Engineer: The target is a putative pterin-4-alpha-carbinolamine dehydratase from Bacteroidota: MKIYDKTTAQSLLAELKDWIFENDGIEKKFEFKNFNQALAFIVQVGLLAETKNHHPELYNIYNKVSIRLSTHDAKGVTDKDFDLAKAIEKLF

The starting design is a 92-residue minibinder: MPTLDELWDELMEAWIETPDLNDPKIQAVFDKFEAVMEAGGEKLLEEAAANFIENPDPAKPEFRVRGDSPEDRQNWLNLGIYAAFVLIEARR

How does it sit?

Analyst: The binder's helices 1 and 4 lie against a helical stretch of the target, from F35 to E50, while its strand 1 pairs with the target strand carrying L58 and N60. All structures and binding effects here are computed predictions, not laboratory measurements.

Engineer: Each round mutates the running best binder, beginning with this one. What does W8I do?

Analyst: It is predicted to weaken binding greatly. The tryptophan, in helix 1, covers target V43, G46 and L47, and with isoleucine the binder has no reliable placement. A broad ring probably fills the space over the glycine better.

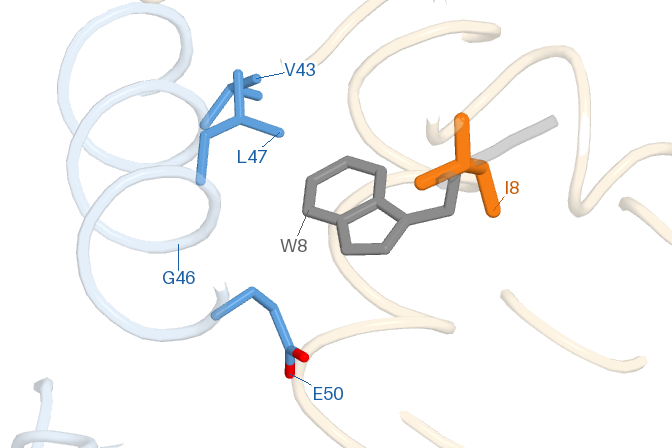
W8I beside target V43, G46, L47 and E50, with the old side chain gray, the new one orange and target residues blue. Only one of the repeated predictions is pictured each time, with dashes for its possible hydrogen bonds; only those that persist from model to model count as bonds in the text.

Engineer: And L11F, one turn along?

Analyst: A large predicted loss. Leucine rests against target L47, whereas the phenylalanine variant's position is uncertain. The ring may be too bulky there.

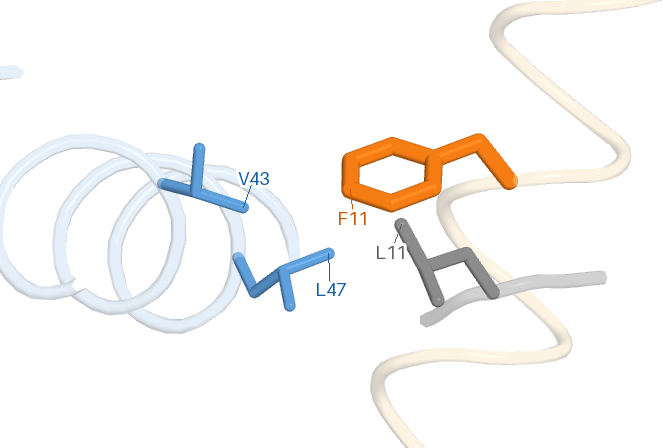
L11F with target V43 and L47.

Engineer: What about L87R, in helix 4?

Analyst: That is expected to hurt. Leucine contacts target N36, L39 and A40, and no dependable arrangement emerges with arginine. A long, charged side chain seems ill suited to this mostly nonpolar patch.

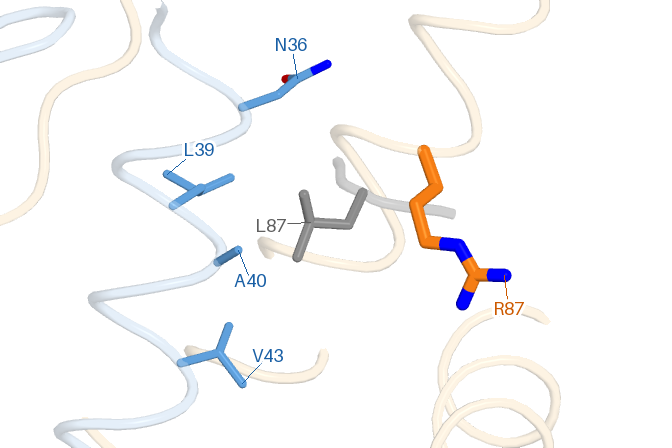
L87R laid onto the earlier design's pose, near target N36, L39, A40 and V43.

Engineer: How does L87S compare?

Analyst: It too is predicted to weaken binding against the running best, and the placement is again unsure. Serine is small and arginine large, so the shared problem is plausibly the loss of leucine's hydrophobic packing.

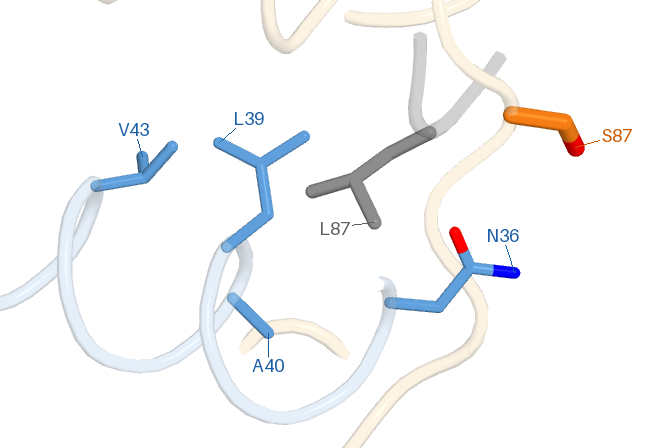
L87S with target N36, L39, A40 and V43.

Engineer: What happens with A84Q, in the same helix?

Analyst: The predicted loss is large. Alanine only grazes target V43, and with glutamine the complex is poorly defined. So faint a contact explains little, though room may be short.

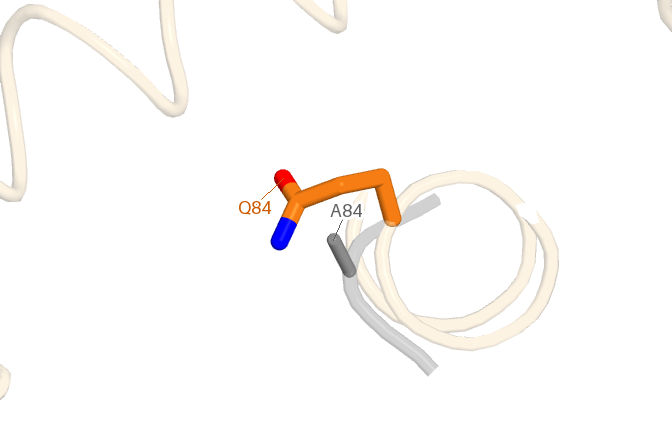
A84Q, with no target residue near enough to draw.

Engineer: Back in helix 1, what about W15F?

Analyst: It is predicted to strengthen binding and joins the running best. Phenylalanine keeps tryptophan's packing against target Q44, L47, L48 and L91, while giving up a hydrogen bond to Q44. That bond appears dispensable, and the smaller, nonpolar ring may fit better among the leucines.

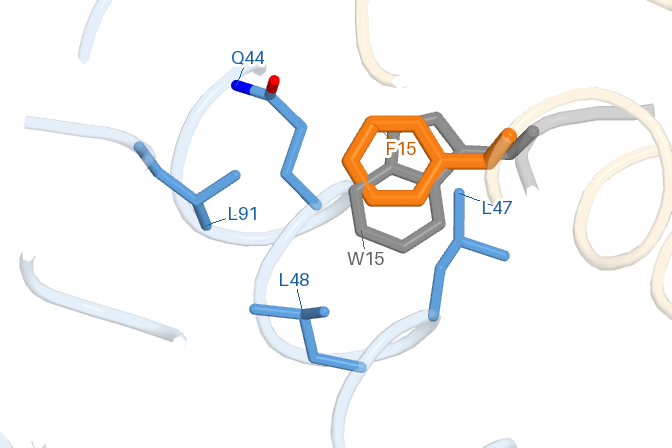
W15F with target Q44, L47, L48 and L91.

Engineer: What does A83I do in helix 4?

Analyst: It is expected to hurt badly. Alanine sits against target L39, and the isoleucine variant cannot be placed with confidence. A branched side chain could wedge the helices apart.

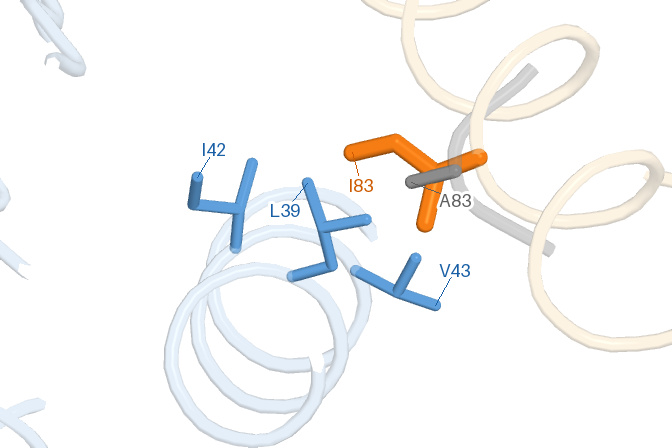
A83I with target L39, I42 and V43.

Engineer: And A90Q, near that helix's end?

Analyst: A predicted loss. Alanine hardly reaches target N36, while glutamine forms a hydrogen bond to it, so the contacts don't explain the result. In general, an exposed hydrogen bond can add little because it competes with water.

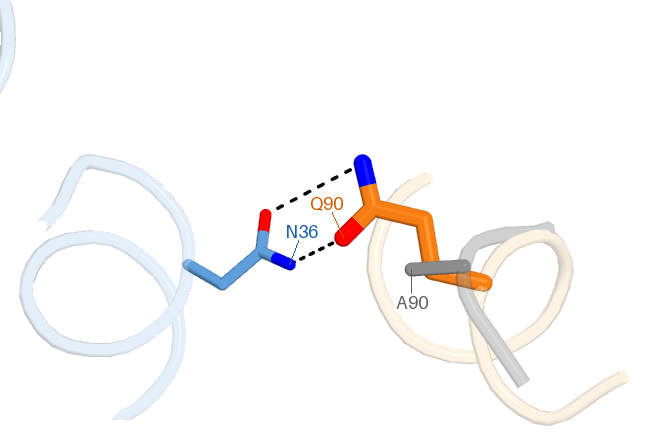
A90Q with target N36.

Engineer: How does F63K fare, in the strand?

Analyst: Binding is predicted to weaken sharply. In the running best, phenylalanine lies against target F35 and N60 and shares a backbone hydrogen bond with N60. Lysine merely brushes target L58. Binder R66 picks up target E57, but binder P61 loses its packing against target F35 and its backbone bond to target Y62. The ring seems to hold this whole segment in position.

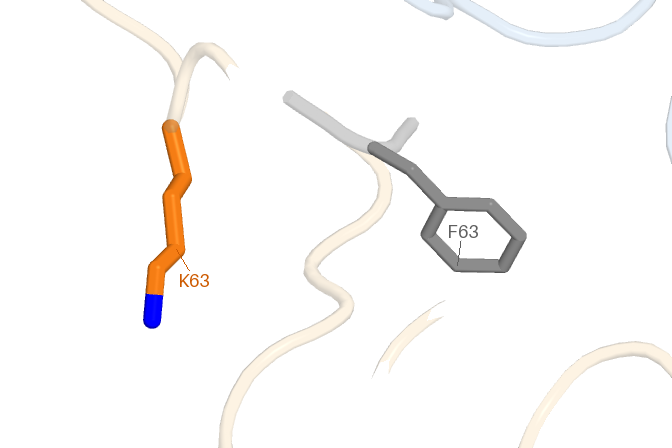
F63K, with the old binder laid onto the new pose and no target residue near enough to draw.

Engineer: What about V65G, further along the strand?

Analyst: A large predicted loss. Valine makes a backbone hydrogen bond with target L58, and with glycine the docking becomes uncertain. Glycine has the atoms for that bond, but its flexibility probably destabilizes the strand.

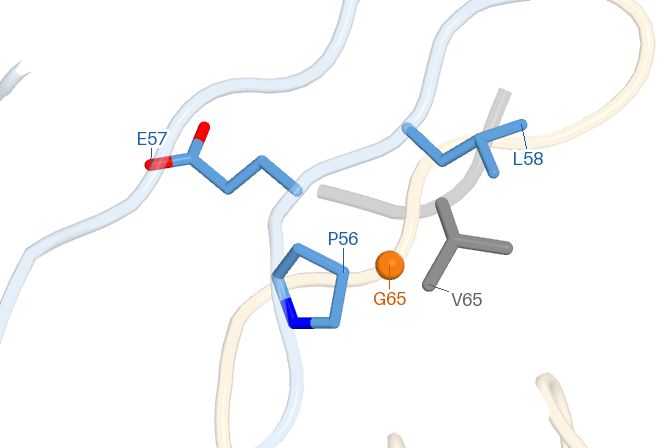
V65G with target P56, E57 and L58.

Engineer: What does L77R do in helix 4?

Analyst: It brings a large predicted gain, so the running best now carries W15F and L77R. Leucine has no lasting contact with the target, whereas arginine forms a salt bridge to target E50. Binder W8 also gains packing and a hydrogen bond with that glutamate. Arginine's reach and positive charge may hold it where the tryptophan can engage it too.

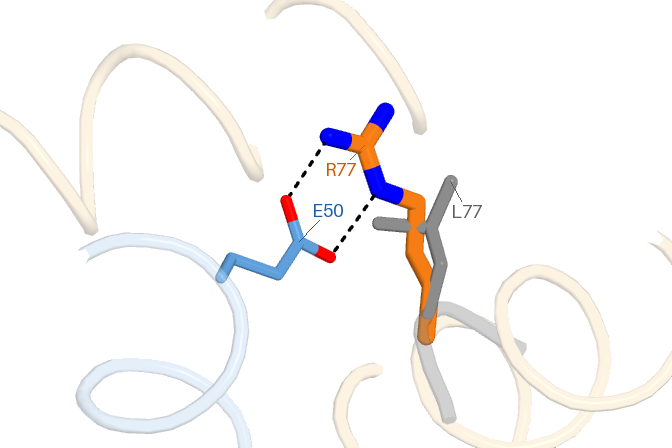
L77R with target E50.

Engineer: And L11A, in helix 1?

Analyst: This mutation is expected to hurt. Alanine scarcely meets target L47, where leucine makes a steady contact, so it is probably too short.

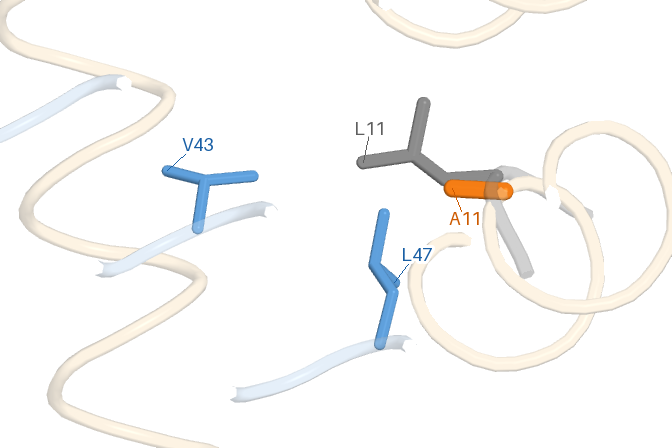
L11A with target V43 and L47.

Engineer: How about W8L?

Analyst: It is predicted to weaken binding greatly. Tryptophan now spans target V43, G46, L47 and E50, with the hydrogen bond to E50, and leucine holds none of these steadily. Binder W76 also loses target I42. New contacts from binder F63 to target L39 and binder R73 to target N53 apparently cannot compensate.

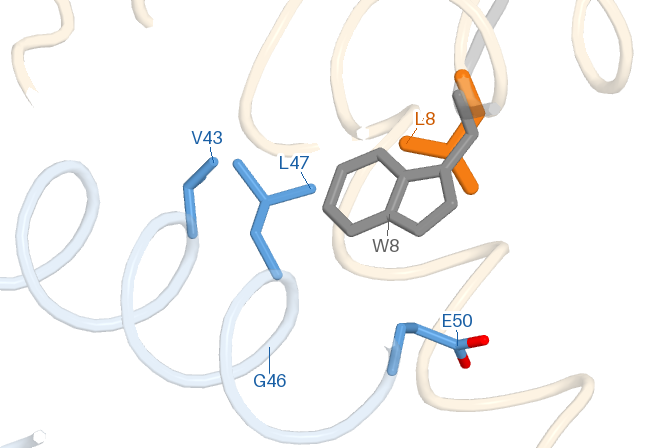
W8L with target V43, G46, L47 and E50.

Engineer: What happens with F15P?

Analyst: A large loss is predicted. The ring that rests on target Q44, L47 and L48 is gone, and no trustworthy placement remains. Proline lacks a backbone amide hydrogen, so it may also distort helix 1.

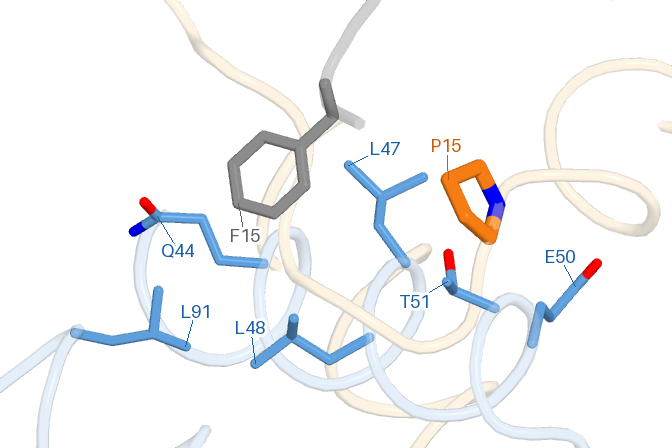
F15P laid onto the earlier design's pose, near target residues including Q44, L47, L48 and L91.

Engineer: And W8R?

Analyst: It is expected to hurt severely. Arginine makes a salt bridge to target E50 but gives up the packing across V43, G46 and L47. Elsewhere, binder M12 and F63 gain contacts, while binder I16 loses target T51 and binder W76 loses target I42. Taken with the isoleucine and leucine rounds, this suggests that neither charge nor hydrophobicity alone replaces the flat indole ring.

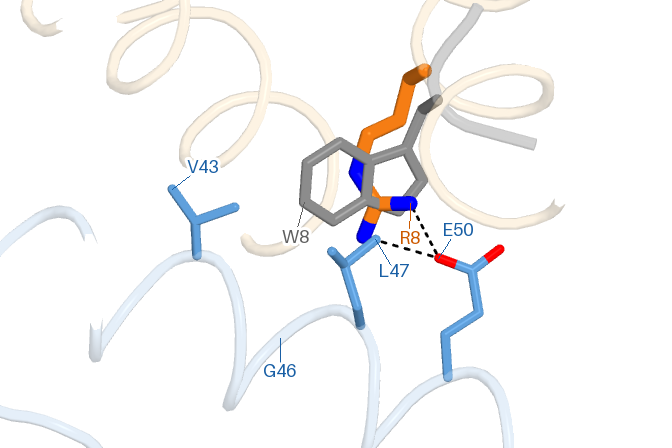
W8R with target V43, G46, L47 and E50.

Engineer: What does F63Y do?

Analyst: Predicted binding is essentially unchanged, and the running best keeps phenylalanine. Tyrosine preserves the packing against target F35 and N60 and the backbone bond to N60. Set beside lysine, that points to the aromatic ring as the useful part, with the hydroxyl tolerated.

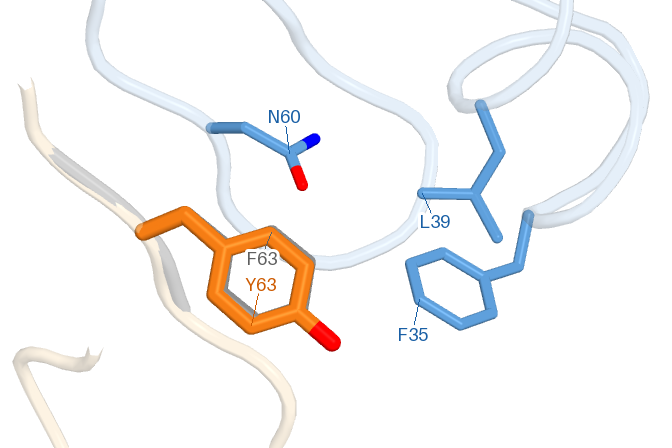
F63Y with target F35, L39 and N60.

Engineer: How about L11V?

Analyst: A large predicted loss. Valine still touches target L47, but binder W8 loses its packing against target G46 and E50. Branching next to the backbone may disturb the helix and shift the tryptophan, which could explain why valine fares worse than alanine.

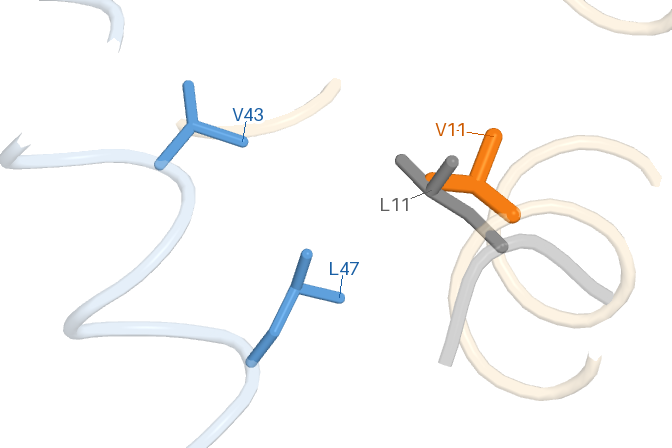
L11V with target V43 and L47.

Engineer: Which design is best overall?

Analyst: The one carrying W15F and L77R, which has a confidently modelled interface and a large predicted gain over the start: MPTLDELWDELMEAFIETPDLNDPKIQAVFDKFEAVMEAGGEKLLEEAAANFIENPDPAKPEFRVRGDSPEDRQNWRNLGIYAAFVLIEARR

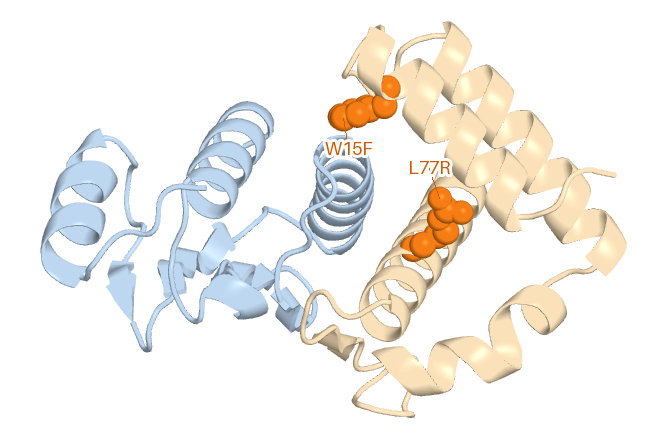
The whole final complex, with the target pale blue, the binder pale orange and the side chains that differ from the start as orange spheres.

Engineer: So what does this target want from a binder?

Analyst: The predictions favor closely fitted nonpolar cover around target L47, from tryptophan at binder position 8, leucine at 11 and phenylalanine at 15. They also favor arginine at binder position 77 to pair with target E50, adding a charge without sacrificing a packing contact.

Along the target's strand, they favor backbone pairing supported by an aromatic ring at binder position 63 and a strand-forming residue such as valine at 65. Facing target L39 and V43, they prefer small alanines at binder positions 83 and 84 and hydrophobic leucine at 87. Binder W76 also packs broadly, including against target I42 and P56, though no round varies it.

They argue against replacing the binder's W8, resizing its L11, enlarging its alanines at 83, 84 or 90, putting charge at 63 or polar residues at 87, and introducing proline at 15 or glycine at 65. A new hydrogen bond or salt bridge alone does not ensure a predicted gain.